The target is the arabinose operon regulatory protein from Streptococcus: MNHFQDKIRYQAYLNRESNFHHHRYDEELQQYLWIKEGNPTEAANAGQAMFTSDLTGALSTDPLREKRYLFVASTTLATRFAIQGGMPEEEAYNTSDLFIQEMDKLHDIDSINHLQERMMRTFAESVQKQRKQTIQQLPILRCIEYIEDHLHQTITLDMLASHIDYSPNYISQLFQKEMKEKLSSYILRRKIEVAQNMIQSRNFNLLEISEILAFSSQSYFSKIFKKYTTQTPRQFQQSLPNEAIQTKN

The starting design is a 91-residue minibinder: MRRRRAKRRIKRALFRFLTSLFKNPNSPFFSSTNIRVIAAIASSLLSEEEGLSLLRRAREKSGGGGRGVFRAARRYFLIFAARRRRRRRRR

This is the structural model for those sequences.
């Protein structure tokens, strides 16, 4: 029962007698923190320095097998830190699997060392890409927030762009790219979705809804409503159940 | 002017909506989006005192129910009113 614990104690004794120390914990983590931060050059350089160092303990009498163990361990950590940095989980696991499969085909230490550098770089590049996309998505999230708070008004591109401190052309193009929908179409669709809820609540007539949502006329409101729902507002209203709205589901 | 008539219609619609909301606060037709839109409209049309008065009168007419929803609606209204004041100072 305590036989393995005795071996641990004996190994610590041997290390003290030989003045052997593993590399520092914070140095080991720094290579993976570069992945989390999306810094490919620093991740690859620190990873290679650590992976080719003599500061690991002896894991096998076979040097090639030892490198395979270290590669799998490094890839596992890189995967976890890449996920923490924003890399999609399924992409990270697939990348890990593919790198381990590629390593399994290699039969010399130099090739495994080179693949480990590429592995660290690839994970960090994926995180870097996600961080750049998130930065581009932040202005879009601010657009959506502004639109949601101003559905009761006419929303112009100039008003929106001014609010978020971006040029009108840039934000219009970015919105269409990220949302796959024109900004103007998105605004109208959101107004119609709110209009449907207002009709269902049975607290608003159609003139009131058109005015609340700042349509230029009830006629134009009806045209847009039909475009997005395939029914006129009156047809949608008439399709509702005659029964009272249940308060408890 | 049509603007004055539209404002009065919208105020009456807001009152009916709030009365219904406080009467039946768990209805699936009272989404957070609808409450936010209504609060934004109220903050744009009404002074802080007028808006708070509208909320209280709607709750009284509903029979005084919906304390949690009343507090939420009041919170949204005050948030939008504060945002509007900040924007005016910036301009």
């Amino acid at each position: 029962m305590n036989h393995f614990q005795d071996k641990i104690r004996y190994q610590a004794y041997l290390n003290r007698e030989s003045n052997f120390h593993h590399h520092r914990y914070d140095e080991e983590l720094q290579q993976y923190l570069w992945i989390k931060e999306g810094n490919p050059t620093e991740a690859a350089n620190a990873g290679q320095a650590m992976f080719t160092s003599d500061l690991t303990g002896a894991l096998s009498t076979d040097p090639l097998r030892e490198k395979r163990y270290l590669f799998v361990a490094s890839t596992t950590l890189a995967t976890r830190f890449a996920i923490q940095g924003g890399m999609p989980e399924e992409e990270a696991y697939n990348t890990s699997d593919l790198f381990i499969q590629e390593m399994d085909k290699l039969h010399d230490i130099d090739s495994i060392n080179h693949l480990q550098e590429r592995m660290m770089r690839t994970f960090a590049e994926s995180v870097q890409k996600q961080r750049k996309q998130t930065i581009q998505q932040l202005p879009i999230l601010r657009c959506i927030e502004y639109i949601e708070d101003h559905l009761h008004q006419t929303i112009t591109l100039d008003m929106l762009a001014s609010h978020i401190d971006y040029s009108p052309n840039y934000i219009s193009q970015l919105f269409q790219k990220e949302m796959k929908e024109k900004l103007s179409s998105y605004i109208l669709r959101r107004k119609i979705e709110v209009a449907q809820n207002m009709i269902q609540s049975r607290n608003f007539n159609l003139l009131e809804i058109s005015e609340i949502l700042a349509f230029s006329s009830q006629s134009y409101f009806s045209k847009i409503f039909k475009k997005y729902t395939t029914q006129t507002p009156r047809q949608f209203q008439q399709s509702l159940p005659n029964e009272a709205i249940q308060t408890k589901n | 002017m049509r603007r004055r008539r539209a404002k009065r219609r919208i105020k009456r619609a807001l009152f009916r909506f709030l009365t219904s909301l406080f009467k039946n606060p768990n209805s699936p037709f009272f989404s957070s989006t609808n409450i936010r839109v209504i609060a934004a409209i109220a903050s744009s049309l009404l002074s802080e005192e007028e808006g708070l008065s509208l909320l209280r009168r709607a709750r009284e007419k509903s029979g005084g129910g919906g304390r949690g929803v009343f507090r939420a609606a009041r919170r949204y209204f005050l948030i939008f009113a504060a945002r509007r004041r900040r924007r005016r100072r910036r301009r």

The site runs from the target's Glu148 to Gln153 and from Arg190 to Leu213. It combines acidic residues (Asp149, Glu208, Glu211) with hydrophobic ones (Leu151, Val194, Met198, Phe204, Ile212), and the binder meets it with helices 1, 2 and 4 and a loop. Below, residues numbered above 91 belong to the target, and the rest to the binder unless stated otherwise. All structures and effects on binding described here come from computation, not experiment.

The first variant is N34L + I79R. Asn34, in helix 2, only grazes Val194, Asn197 and Met198, and Ile79, in helix 4, has no stable contact. Predicted affinity rises sharply, and both edits are kept. Leu34 packs against Asn197 and Met198, while Arg79 finds no steady partner in this model. Covering the methionine with a nonpolar side chain plausibly helps, although neither edit is tested alone.

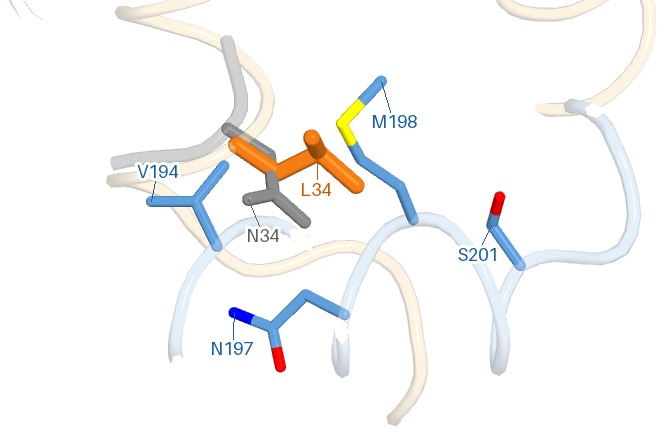
N34L beside the target's Val194, Asn197, Met198 and Ser201, with the old side chain gray, the new one orange and target residues blue. In every panel, a dashed line is a polar contact in that particular model; some don't hold up in repeat predictions, and the text doesn't count them.

A40G removes a helix 2 methyl group that lies lightly against Asp149 and His152. The edit is predicted to strengthen binding greatly and is carried forward. Gly40 only brushes His152, but the binder repositions: Thr33 gains hydrogen bonds to Glu148 and Arg190, and Arg9 packs against Glu208. Arg36 loses a salt bridge to Glu148, and Ile41 loosens from Ile212. Glycine usually destabilizes helices, but here the space it frees may allow a better fit.

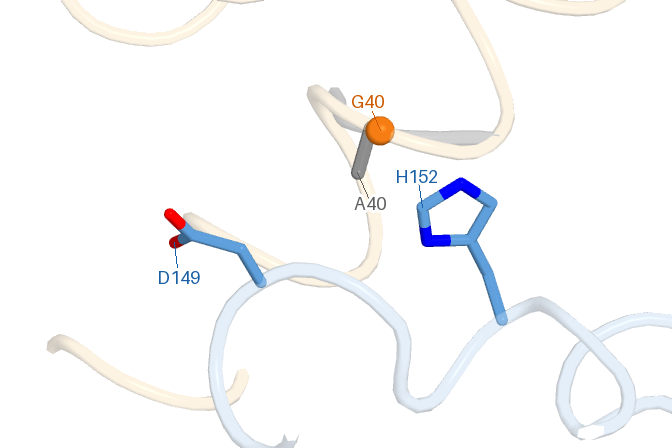
A40G with the target's Asp149 and His152.

Next comes R16K + R36S + V37I + F80L. Arg16, in helix 1, bonds to the Asn203 backbone and pairs with Glu208. Arg36 forms a salt bridge with Asp149, Val37 packs against Leu151 and Val194, and Phe80 rests on Asp149. Predicted affinity falls steeply, and the variant is dropped. In a shifted pose, Ile37 keeps valine's partners, but Lys16 merely rests on Asn203, Ser36 grazes Glu148 and Leu80 loses contact. Giving up the salt bridges is a likely cost.

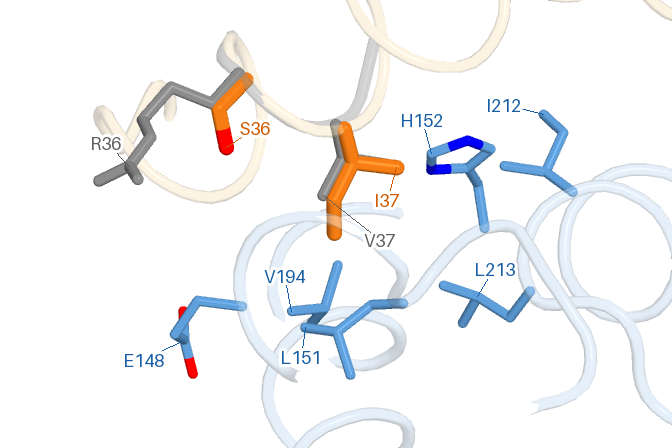
V37I and R36S, with the old binder laid onto the new pose, near the target's Glu148, Leu151, His152, Val194, Ile212 and Leu213.

R36K + S44R + F80Y + R83E spans helices 2 and 4. Arg36 and Arg83 both pair with Asp149, Phe80 packs against it, and Ser44 has no steady partner. The combination is predicted to boost binding and becomes the best design so far. Lys36 preserves the salt bridge, while Arg44 reaches His152 and hydrogen-bonds to Gln153. Tyr80 packs against Asp149 and His152 and bonds to the Asp149 backbone. Together these gains seem to outweigh the lost Arg83 salt bridge and the contacts with Arg190, Val194 and Asn197 shed as the pose moves.

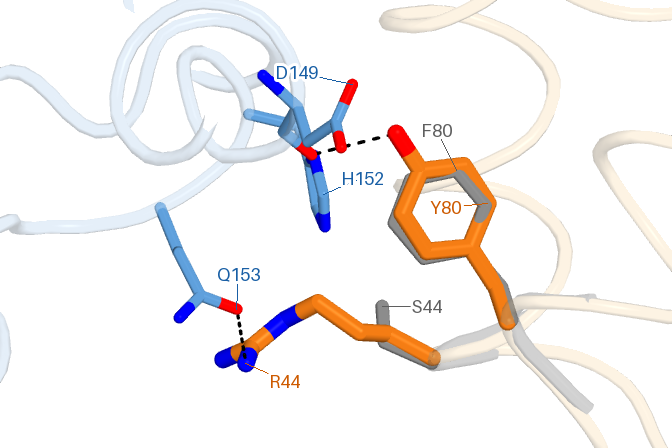
F80Y and S44R, with the old binder laid onto the new pose, near the target's Asp149, His152 and Gln153.

In A13V + S20Y + I41D + R75W, the old Ala13 sits against Phe204 and Glu208, and Ser20 hydrogen-bonds to Asn203. Ile41 skims His152 and Ile212, and Arg75 has no lasting contact. This set is predicted to diminish binding severely and is discarded. Val13 keeps alanine's partners, Tyr20 replaces the hydrogen bond with packing, and Trp75 remains unengaged. Asp41 puts a charge against hydrophobic Ile212, which may be costly, as may the lost bond.

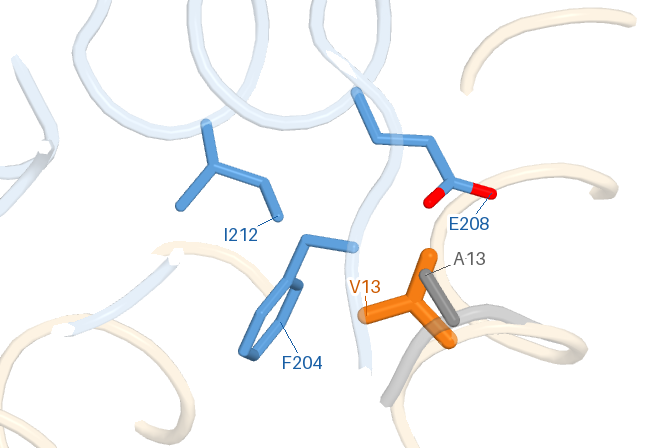
A13V with the target's Phe204, Glu208 and Ile212.

K36N + I41L + R44A + G68L alters the lysine paired with Asp149, the lightly engaged Ile41, the arginine at His152 and Gln153, and a helix 4 glycine without target contacts. Predicted affinity falls a long way, so none of the edits is kept. Asn36 hydrogen-bonds to Asp149 and the Glu148 backbone, and Leu41 packs against His152 and Ile212, but Ala44 and Leu68 engage nothing. Neutral hydrogen bonds may be a poor substitute for the salt bridge, though the other edits could also contribute.

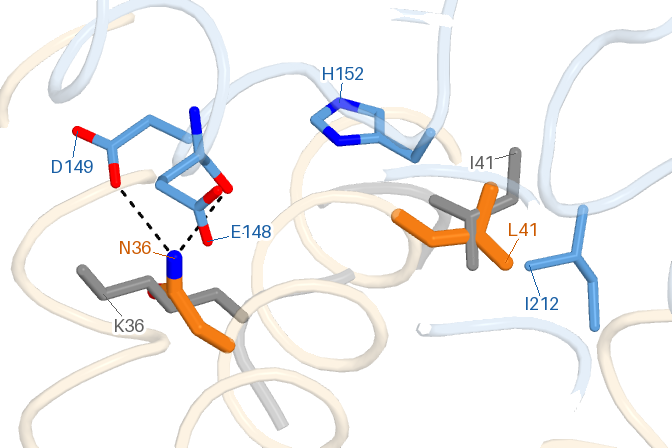
K36N and I41L with the target's Glu148, Asp149, His152 and Ile212.

L34V + Y80N shrinks the leucine on Met198 and the tyrosine on Asp149 and His152. The pair is predicted to weaken binding and is set aside. Val34 still reaches Met198, whereas Asn80 loses tyrosine's packing and backbone hydrogen bond, making position 80 the likelier cause.

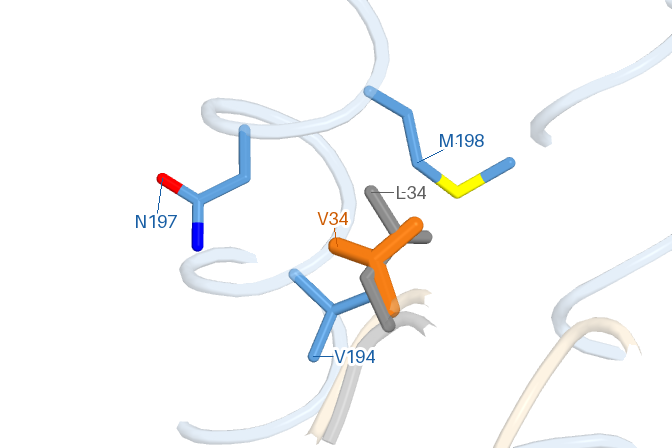
L34V with the target's Val194, Asn197 and Met198.

I41A trims the side chain that skims His152 and Ile212. Predicted affinity is essentially unchanged, and Ile41 stays. Alanine brushes the same residues, while the pose shifts and Arg44 trades its earlier contacts for bonds to the backbone of His152, Glu211 and Ile212. Isoleucine's bulk appears dispensable here.

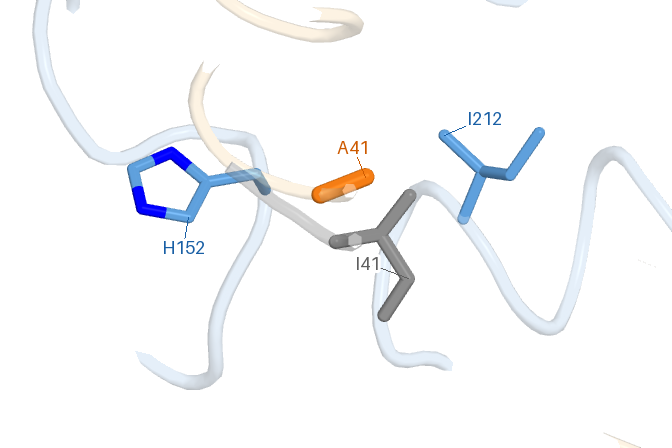
I41A with the target's His152 and Ile212.

I38V + I41A combines that trim with a shortening of Ile38, which packs against Phe204. Predicted binding again holds level, and the variant is not adopted. Val38 only grazes Phe204, while Ala41 packs against Ile212, suggesting some tolerance for smaller side chains along this part of helix 2.

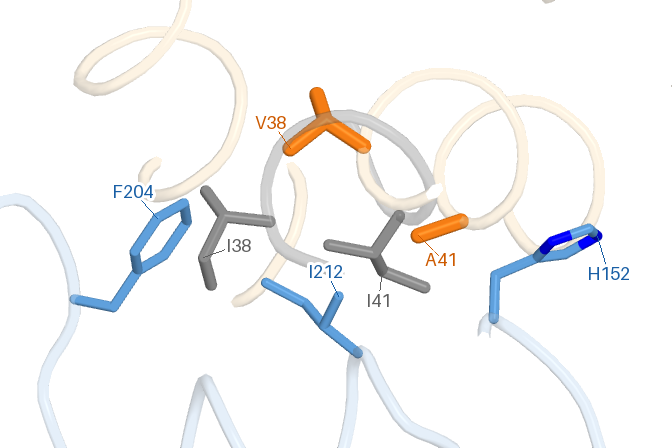
I41A and I38V with the target's His152, Phe204 and Ile212.

A6I + V37M enlarges Ala6, in light contact with Glu211, and Val37, which rests on Leu151. Predicted affinity falls sharply, and both edits are rejected. Ile6 packs against Glu211, and Met37 leaves Leu151 for His152, Val194, Met198, Ile212 and Leu213. The added contacts do not explain the loss, but the pose shifts, so methionine may be crowding the interface.

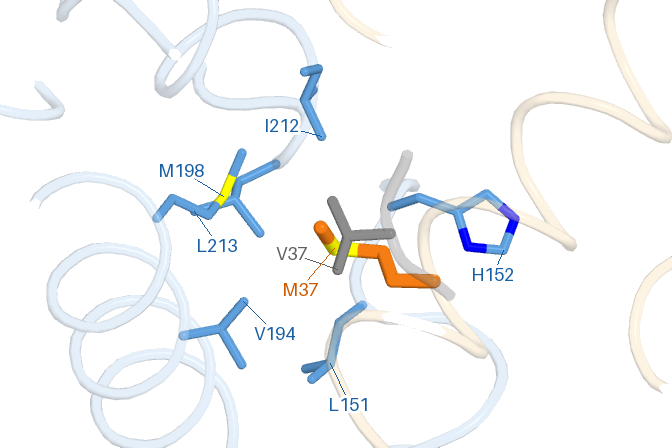
V37M with the target's Leu151, His152, Val194, Met198, Ile212 and Leu213.

A6V + A13L changes the helix 1 alanine near Glu211 and the one against Phe204 and Glu208. It is predicted to diminish binding and is not retained. Val6 has no stable contact. Leu13 additionally reaches Ile212, but Ile10 loses that partner and Arg9 comes off Leu207 and Glu208. A larger residue 13 may hold the helix away from the target.

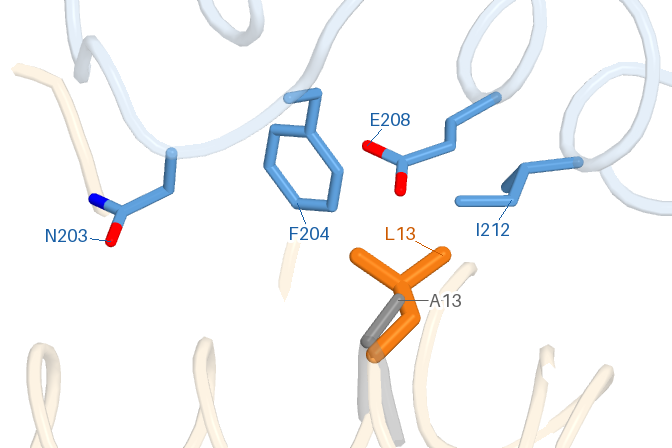
A13L, with the old binder laid onto the new pose, near the target's Asn203, Phe204, Glu208 and Ile212.

The next variant is R9K + N26Y + I41Q + R44N. Arg9 lies along Leu207 and Glu208 and pairs with Glu211, and loop residue Asn26 has no steady partner. Ile41 skims His152 and Ile212, and Arg44 holds His152 and Gln153. Predicted affinity stays about the same, so the best design so far stands. Lys9 and Asn44 make only faint contact, and Tyr26 makes no lasting one. In a shifted pose, Gln41 hydrogen-bonds to the backbone of His152 and Ile212, perhaps offsetting the losses.

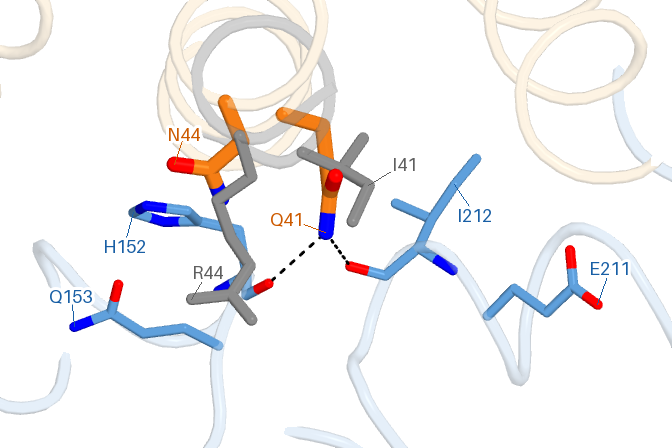
I41Q and R44N with the target's His152, Gln153, Glu211 and Ile212.

A6Y + R9A + I38V + I41Q revisits Ala6 and Arg9 beside Glu211, Ile38 on Phe204, and Ile41 near His152 and Ile212. There is no clear change in predicted binding, and the edits are left behind. The pose moves, Ala9 and Val38 make little contact, and Tyr6 covers Leu207 and Glu211, both formerly Arg9's partners. Gln41 repeats its backbone bonds, so compensation is again plausible.

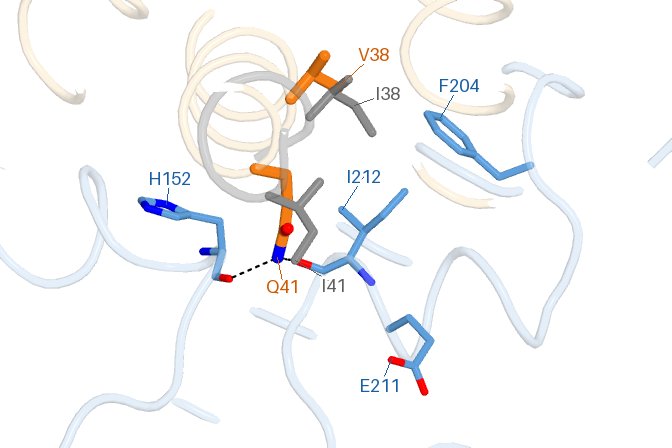
I41Q and I38V with the target's His152, Phe204, Glu211 and Ile212.

R67D + E83V changes two helix 4 residues: Arg67 has no stable target contact, and Glu83 just brushes His150. Predicted affinity holds steady, and neither edit is taken up. Neither new side chain engages the target, consistent with peripheral positions.

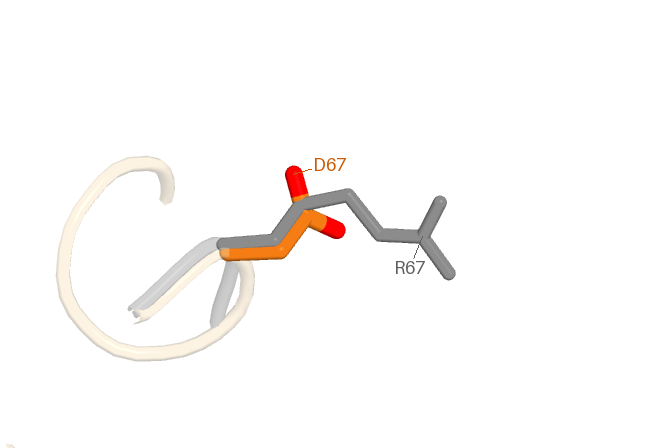
R67D, with the old binder laid onto the new pose and no target residue close enough to draw.

S31T adds a methyl group to a loop serine that grazes Asn197. Binding is predicted to be about as strong as before, and serine stays. Thr31 only brushes Asn197 and the target's Glu37, probably too lightly to matter.

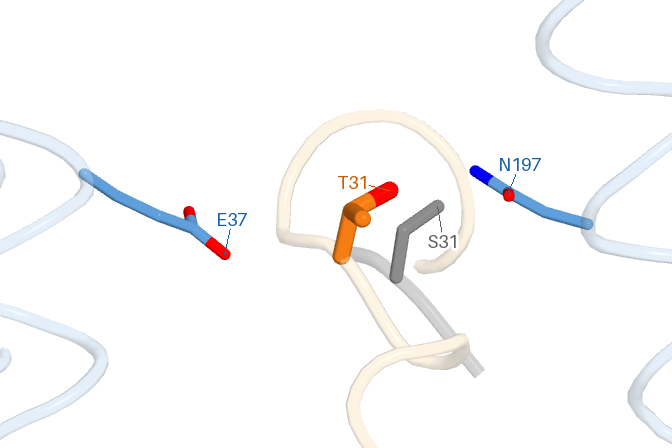
S31T with the target's Glu37 and Asn197.

The best design overall carries N34L + R36K + A40G + S44R + I79R + F80Y + R83E and is predicted to bind far more strongly than the start, with a confidently modelled interface: MRRRRAKRRIKRALFRFLTSLFKNPNSPFFSSTLIKVIAGIASRLLSEEEGLSLLRRAREKSGGGGRGVFRAARRYFLRYAAERRRRRRRR

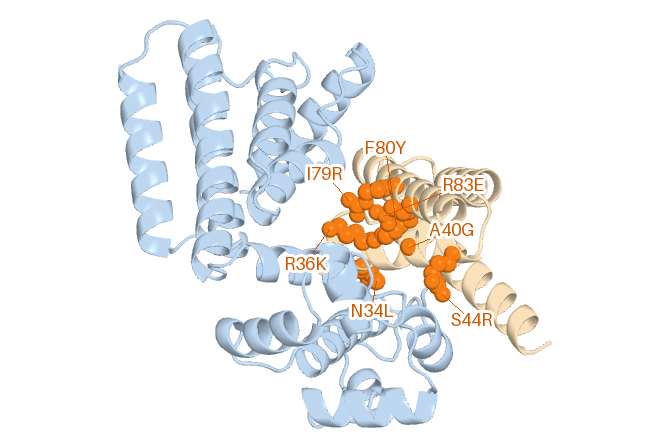
The final complex, with the target pale blue, the binder pale orange and side chains that differ from the start shown as orange spheres.

The predictions favor a binder that surrounds the target's Asp149 and His152. Lys36 and, in the final model, Arg79 form salt bridges with Asp149, while Tyr80 supplies an aromatic ring and a hydrogen bond to its backbone. Arg44 reaches His152 and Gln153, and Thr33 bonds to Glu148. Glycine at position 40 has the clearest support, since that edit is tested alone.

On the hydrophobic patch, the predictions favor moderate nonpolar side chains: Leu34 on Met198, Val37 on Leu151, and Ile38 or valine near Phe204. Helix 1 adds Ile10 on Ile212, a small Ala13 and aromatic Phe17 on Phe204, Arg16 paired with Glu208, and Ser20 bonded to Asn203. Position 41 accepts alanine or glutamine, and Arg9 and Arg44 appear replaceable when other contacts compensate.

The changes to avoid, each seen only alongside other edits, are added bulk at 13 or 37, loss of the positive charge at 36, loss of the ring at 80, loss of the polar bonds at 16 or 20, and an acid at 41.